# Editing a minibinder against shikimate kinase

The target is shikimate kinase from Bacteroidota: MISQPIFLIGFMGTGKSYTGRQLSELTGLPFTDLDDYVEAQEQQPIAEIFRLAGESRFREIEAAALRTLGHRPQVVACGGGTPCYHGNMDWMNEHGLTVYLKASPELLTSRLKSEAAHRPLLSGLSEGELEPFIAQKLAERSADYEKASLVIAQEGLPDPAAFLAAHLQNIIGH

The starting binder is a 65-residue, three-helix protein: MDRDELREKAAEVAYGLAFILNEDGDSPAVIRFIERLREVIEEERDPEDLERIYDDLERLARDFR

Structure prediction before any mutation:
Amino acid sequence: MISQPIFLIGFMGTGKSYTGRQLSELTGLPFTDLDDYVEAQEQQPIAEIFRLAGESRFREIEAAALRTLGHRPQVVACGGGTPCYHGNMDWMNEHGLTVYLKASPELLTSRLKSEAAHRPLLSGLSEGELEPFIAQKLAERSADYEKASLVIAQEGLPDPAAFLAAHLQNIIGH
Amino acid sequence: MDRDELREKAAEVAYGLAFILNEDGDSPAVIRFIERLREVIEEERDPEDLERIYDDLERLARDFR
Repeated sequence: MISQPIFLIGFMGTGKSYTGRQLSELTGLPFTDLDDYVEAQEQQPIAEIFRLAGESRFREIEAAALRTLGHRPQVVACGGGTPCYHGNMDWMNEHGLTVYLKASPELLTSRLKSEAAHRPLLSGLSEGELEPFIAQKLAERSADYEKASLVIAQEGLPDPAAFLAAHLQNIIGH
Repeated sequence: MDRDELREKAAEVAYGLAFILNEDGDSPAVIRFIERLREVIEEERDPEDLERIYDDLERLARDFR
């Protein structure tokens, strides 16, 4: 029985929520998406929180929500920026298992562009416009992501949840 | 929501996204990306397509925070 929270971290397009739901099914732990939790608690979209109260306020709300969720055994899919603010990465490492779902800028760009047929903003942008931006934002955050207890490179790994579930018994110390 | 209102809301989301994306300074890649977003928003004249652009901006903001 897994007795501590599992925090999934990583950049956009790494499938944190998808992997988290699969892991929840495999382990029997509840699943929570941190952004969905914040929106439910604040009863408004995060975009509105940013617009009305600013990023600093959102990061305060996010950090408080993370600490509330992190007191129970569950799978938490974190936002891409979550590890980078308010000492959240250190806090998560002290209270549970952090899992970085890692993907290259090339893989992230490819995944984002594959959605382009139903995303008109993206259909107007080339990979030459997207990839440098993704690489820059990833580089800004990678130092925090790499502090994770477990780093899972997604290139060549079709089922991160199954891989993670198979190894959890050997990874989680008590 | 009419075209001018949609364009104004999209510009507000893009403006907020610019602060999120460029908080650590003037990265050329980030600046170019923001400029491209603004161009796409300004050039679109069809209200239905502009509404989809607004929805797409909301998803991008979620993706990058």

The site includes hydrophobic patches around target F50, L121 and F133, with charged residues such as target R59 and R119 nearby. All structures and binding outcomes here are computed, not measured. Each variant is compared with the baseline, the best design so far.

## R to A at position 65

If we make this edit, do we lose predicted affinity?

Result: No, we gain it, and this variant becomes the baseline. At the binder's C terminus, alanine gives up target I46 and G81 but keeps packing on F50 and F58 and a backbone hydrogen bond to target R59. Binder A61 and R62 gain contacts, so a small terminal residue may let helix 3 settle better.

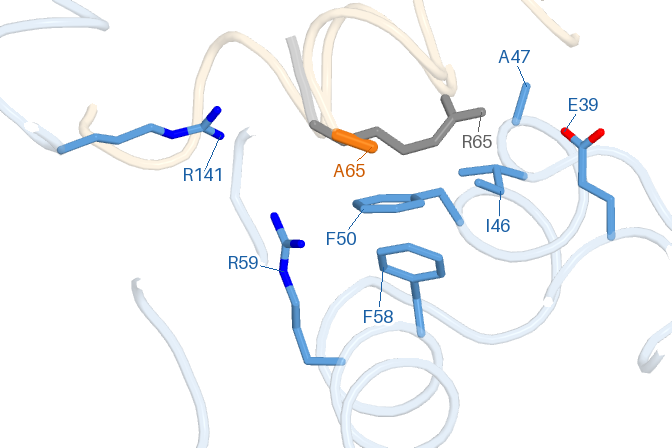
R to A at position 65 near target I46, F50 and F58, with the old side chain gray, the new one orange and target residues blue. Throughout, dashed lines are the polar contacts of just the one model drawn; the text goes by what most predictions agree on, which may be fewer bonds.

## I to M at position 20, L to M at position 21

How should this variant rank against the baseline in predicted binding?

Result: About level, so the baseline stays. Both helix 1 methionines keep the old partners, target F50 and F133 respectively. Binder M20 also reaches target E55, and M21 adds a backbone hydrogen bond to target K137, while binder R32 loses its salt bridge to target E129.

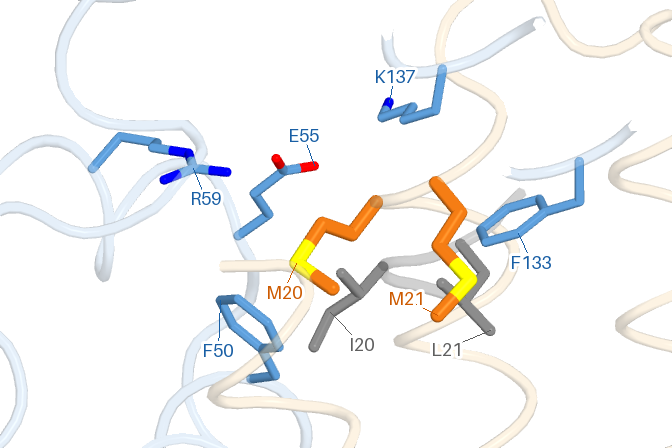
Methionines at positions 20 and 21, with target F50, E55, F133 and K137.

## L to D at position 21, L to F at position 57

Is this variant predicted to retain less affinity than the baseline?

Result: No, it retains about the same, and is not adopted. Binder D21 trades packing on target F133 for salt bridges to target R59 and R141 and a hydrogen bond to Y85. It also lies near target E55 and E140, whose repulsion may offset those gains. In helix 3, phenylalanine meets target L121 as leucine did.

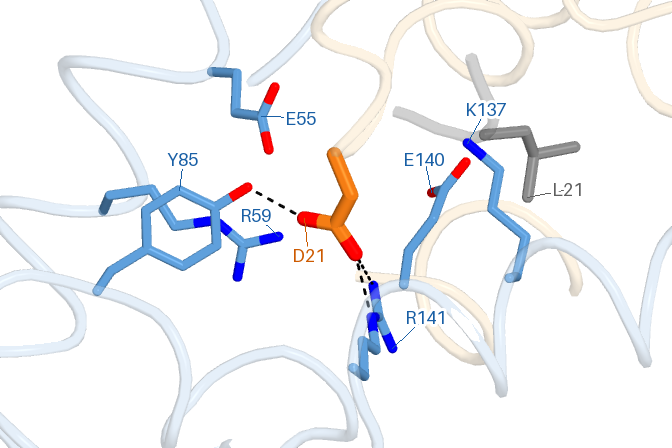
L to D at position 21 among target E55, R59, E140 and R141, with the old binder laid onto the new pose.

## L to A at position 57

Does this edit cost predicted affinity?

Result: No, affinity is roughly kept, and the baseline stands. Alanine only grazes target L121, which leucine packed against. Binder I53 now contacts that residue, perhaps compensating.

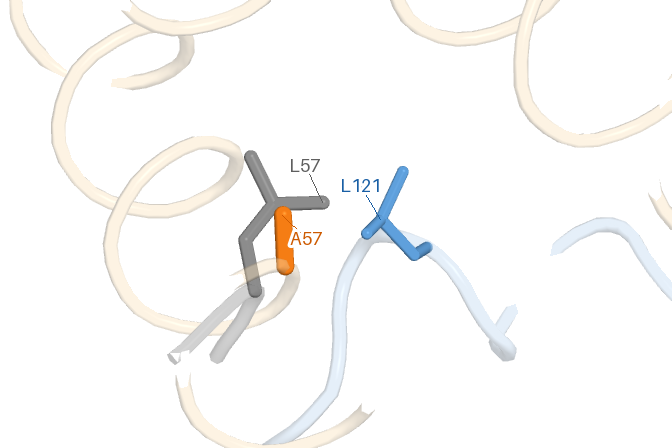
L to A at position 57, beside target L121.

## E to W at position 12

Where should this variant rank in predicted binding?

Result: Level with the baseline, which stays. In helix 1, tryptophan keeps glutamate's packing on target R51 but loses the salt bridge. An aromatic ring can lie against arginine, which may make the trade even.

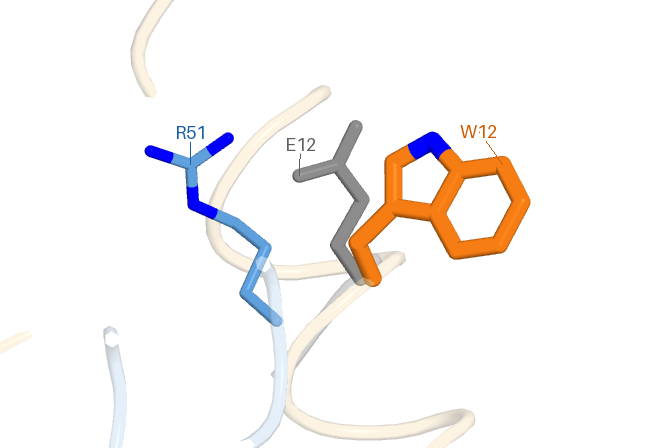
E to W at position 12 beside target R51, with the old binder laid onto the new pose.

## L to W at position 21, D to W at position 56

Does this variant retain less predicted affinity than the baseline?

Result: Yes, it retains less, and is dropped. It has no reliably modelled placement, so its contacts are unknown. In the baseline, binder L21 touches target F133, while D56 in helix 3 forms a salt bridge with target R119 and a hydrogen bond to the L121 backbone. Losing those polar links is a plausible cause, but neither edit is isolated.

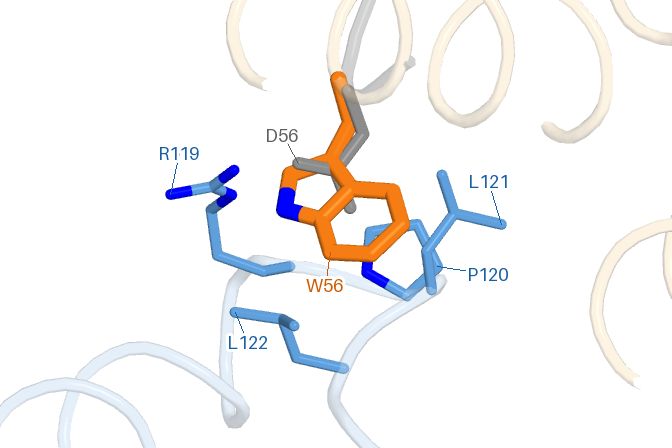
D to W at position 56 near target R119 and L121, with the variant laid onto the earlier design's pose.

## L to V at position 21

If we make this edit, does predicted affinity fall?

Result: No, it holds about steady, and leucine stays. The shorter valine still reaches target F133 and adds a backbone hydrogen bond to target K137, suggesting that leucine's length is unnecessary.

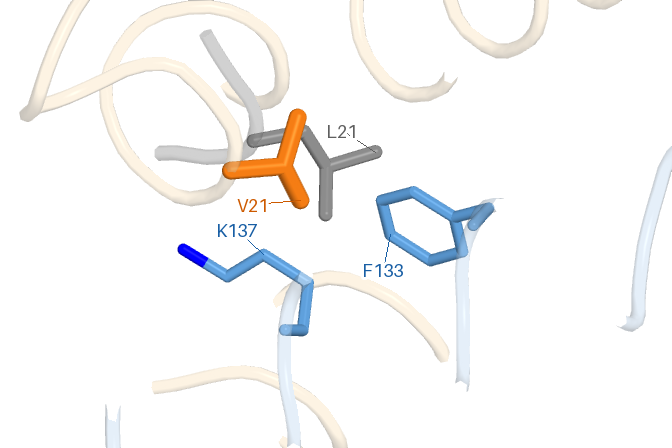
L to V at position 21, with target F133 and K137.

## L to F at position 21, E to L at position 23

How should this variant rank in predicted binding?

Result: Alongside the baseline, which stays. Phenylalanine keeps target F133 and gains the backbone bond to K137. Also in helix 1, replacing binder E23 removes a negative charge near target E55 and E140, but sacrifices a hydrogen bond to target Y85. Leucine makes no lasting contact, and these effects may cancel.

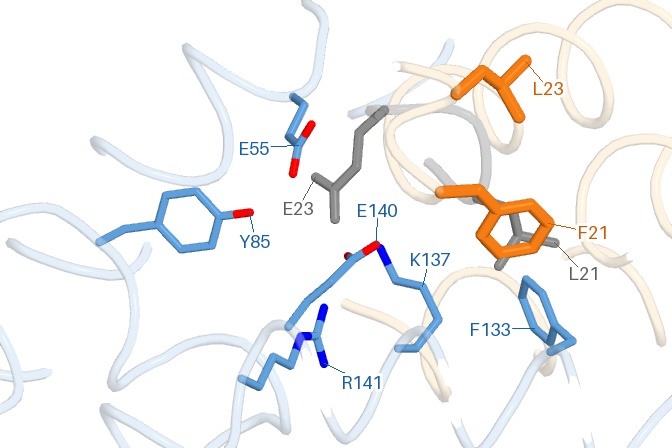
The edits at positions 21 and 23, with target E55, Y85, F133 and E140.

## Y to E at position 15, A to L at position 29

Is this variant expected to retain less affinity than the baseline?

Result: No, it holds more, and both edits enter the baseline. In helix 1, glutamate packs against target R51, where tyrosine had no stable partner. In helix 2, leucine extends alanine's contact with target F133 to P132 and Q136. Charge complementarity and extra hydrophobic burial could each help, but the pair cannot be separated.

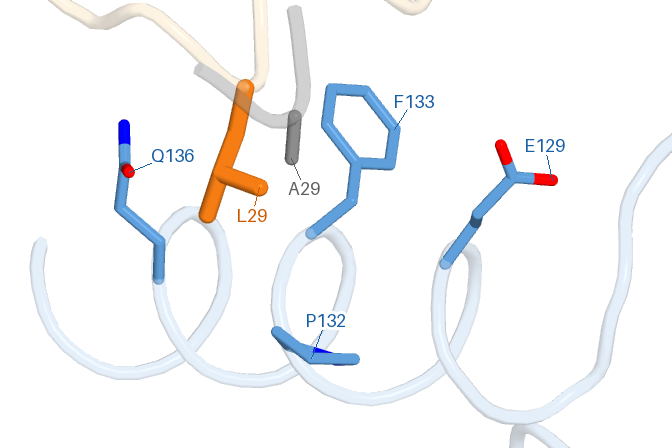
A to L at position 29, with target P132, F133 and Q136.

## L to I at position 57, F to Y at position 64

If we make these edits, do we lose predicted affinity?

Result: Yes, affinity falls, and both are discarded. Isoleucine keeps the contact with target L121. Near the end of helix 3, tyrosine keeps target F11, M12 and K137 and packs on R141, but loses F133. Since position 57 tolerates other edits, the likelier cause is a hydroxyl in largely hydrophobic surroundings, though this remains an inference.

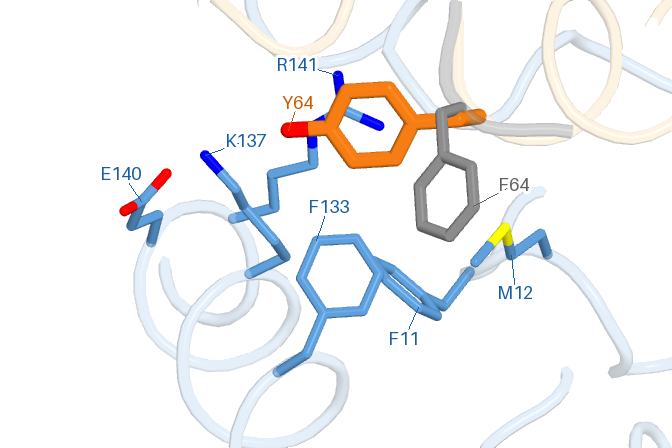
F to Y at position 64, with target F11, M12, F133 and R141.

## D to F at position 63, A to I at position 65

How should this variant rank against the baseline in predicted binding?

Result: Below it, so neither edit is kept. Late in helix 3, phenylalanine adds target F11, L112 and I134 to aspartate's contact with M12, while the terminal isoleucine adds target I46. However, binder D56 stops packing on target R119, and binder L29 leaves target P132. The added bulk may shift the binder, with neither edit clearly responsible.

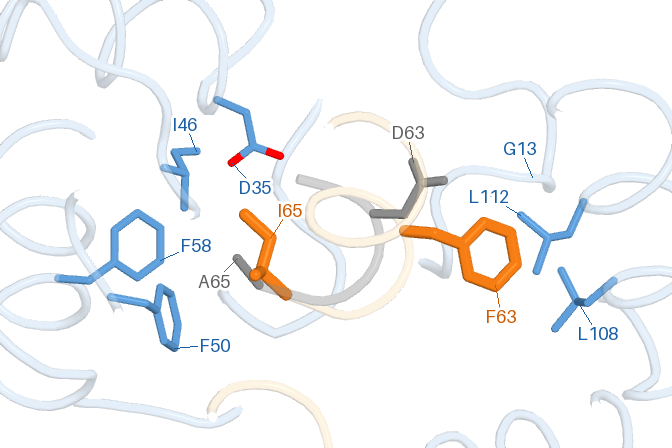
The edits at positions 63 and 65, with target I46, F50, F58 and L112.

## L to I at position 60

Does this variant retain less predicted affinity than the baseline?

Result: No, about the same, and the baseline stays. This helix 3 residue switches from target L121 to L122, exchanging one hydrophobic partner for a similar one.

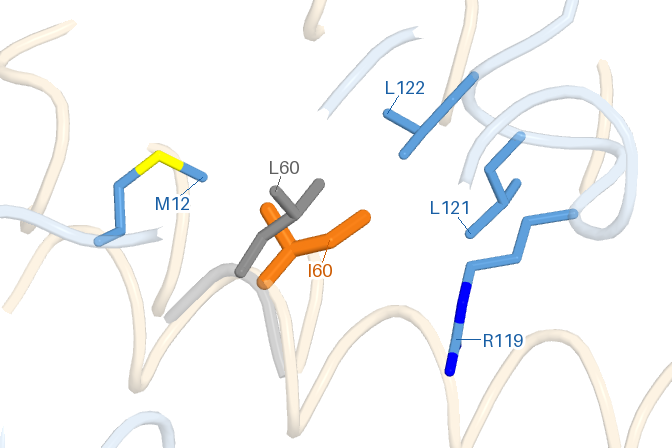
L to I at position 60, with target L121 and L122.

## D to W at position 24, L to Y at position 37

Do these edits cost predicted affinity?

Result: No, we gain affinity, and both join the baseline. In helix 1, aspartate had no consistent contact, whereas tryptophan rests against target F11, F133 and K137. Binder L21 gives up target F133. In helix 2, tyrosine preserves leucine's contact with target L121. Burying the large ring is an appealing explanation, although no variant tests it alone.

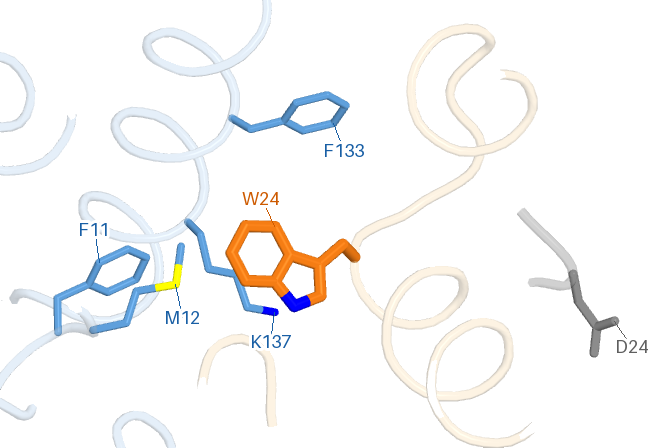
D to W at position 24 by target F11, F133 and K137, with the old binder laid onto the new pose.

## E to D at position 48

Where should this variant rank in predicted binding?

Result: Level with the baseline, which stays. This helix 3 position of the binder keeps its charge, and neither side chain engages the target steadily.

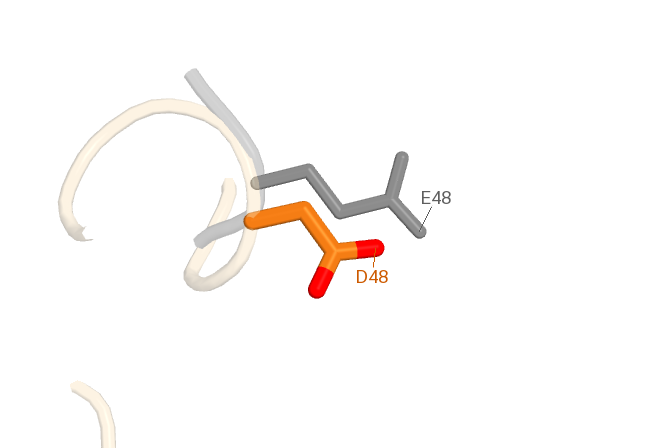
E to D at position 48, with no target residue close enough to draw.

## F to M at position 19

Is this variant predicted to retain less affinity than the baseline?

Result: No, it holds more, and becomes the baseline. In helix 1, phenylalanine only brushes target F50, while methionine packs against both F50 and R51. Its flexible chain probably fits where a rigid ring cannot. Binder E23 also gains a backbone hydrogen bond to target K137.

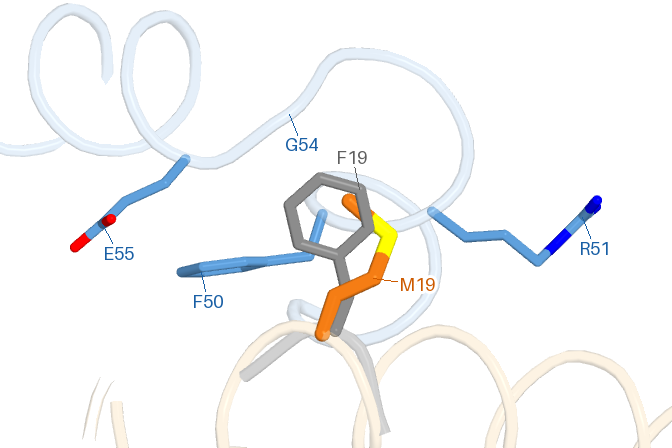
F to M at position 19, with target F50 and R51.

## E to Y at position 12, V to M at position 40

If we make these edits, do we lose predicted affinity?

Result: No, affinity is roughly kept, and the baseline stands. Tyrosine stays against target R51, giving up both the salt bridge and an unfavorable proximity to target E48. In helix 2, methionine adds target P120 to valine's contact with L121, without an evident net benefit.

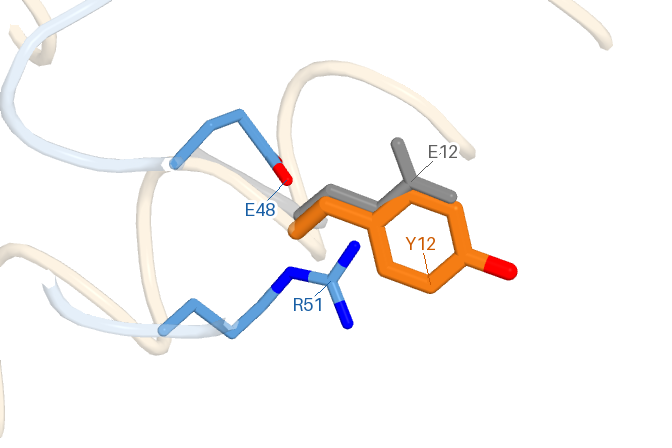
E to Y at position 12, with target E48 and R51.

## R to K at position 32

How should this variant rank in predicted binding?

Result: Below the baseline, so arginine stays. In helix 2, lysine keeps the salt bridge with target E129 and even adds packing there. Binder E23 loses its backbone bond to target K137, but the contacts do not clearly explain the decline.

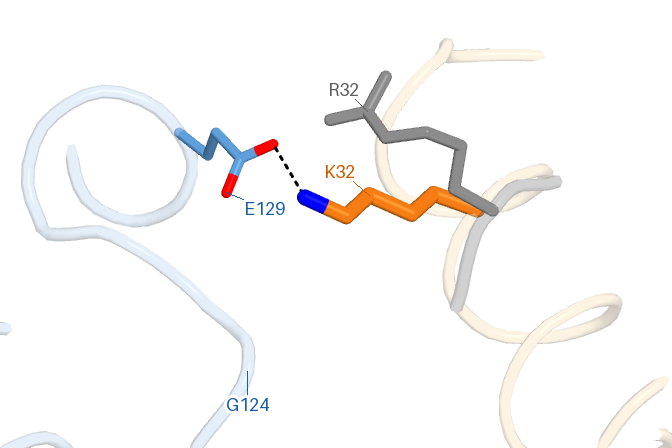
R to K at position 32, with target G124 and E129.

## R to F at position 32, R to W at position 59

Does this variant retain less predicted affinity than the baseline?

Result: Yes, far less, and it is dropped. Binder F32 packs on target L125, and W59 in helix 3 lies against target L112, E115, R119 and L122. The arginines' salt bridges to target E129 and E115 vanish, and binder V30 and F33 lose target F133 and L121 respectively. Lost charge pairing and a shifted helix 2 may both contribute, but neither edit can be singled out.

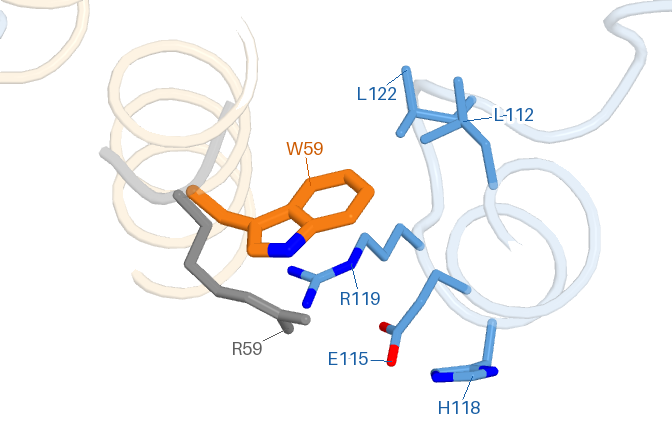
R to W at position 59, with target L112, E115, R119 and L122.

## What this target wants

The best design carries E15, M19, W24, L29, Y37 and A65. It is predicted to bind far better than the start, with a confidently modelled interface.

Its sequence is: MDRDELREKAAEVAEGLAMILNEWGDSPLVIRFIERYREVIEEERDPEDLERIYDDLERLARDFA

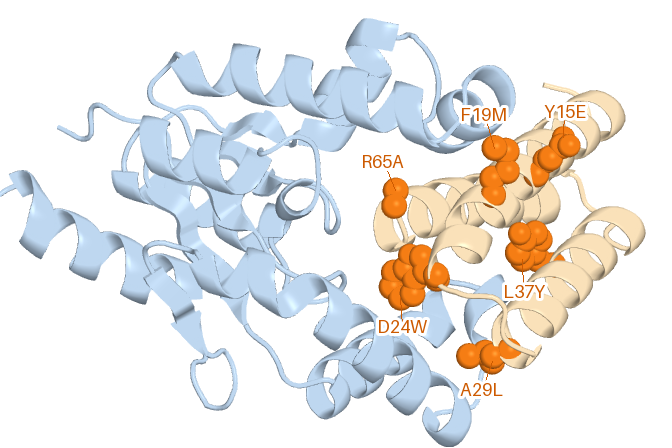
The final complex, with the target pale blue, the binder pale orange and side chains that differ from the start as orange spheres.

The predictions favor hydrophobic cover on three patches. Binder M19, I20 and a small A65 meet target F50, and the edits at 19 and 65 each help alone. Binder W24, L29 and V30 gather on target F133, with F64 nearby on target M12. Binder F33, Y37, V40, I53, L57 and L60 surround target L121.

Around these patches, the predictions favor keeping binder D56 and D63 paired with target R119, binder R32 with target E129, and binder R59 with target E115. Binder E15 lies against target R51, and binder R62 meets target D33, D36 and E39. Binder positions 12, 21, 48 and 57 appear tolerant of several or at least conservative edits.

The predictions argue against lysine at binder position 32 and, from paired edits only, against tyrosine at 64, extra bulk at 65, and aromatic rings replacing the charges at 32, 56, 59 or 63. Added packing appears most useful where it fills an underused position and leaves the existing interface intact.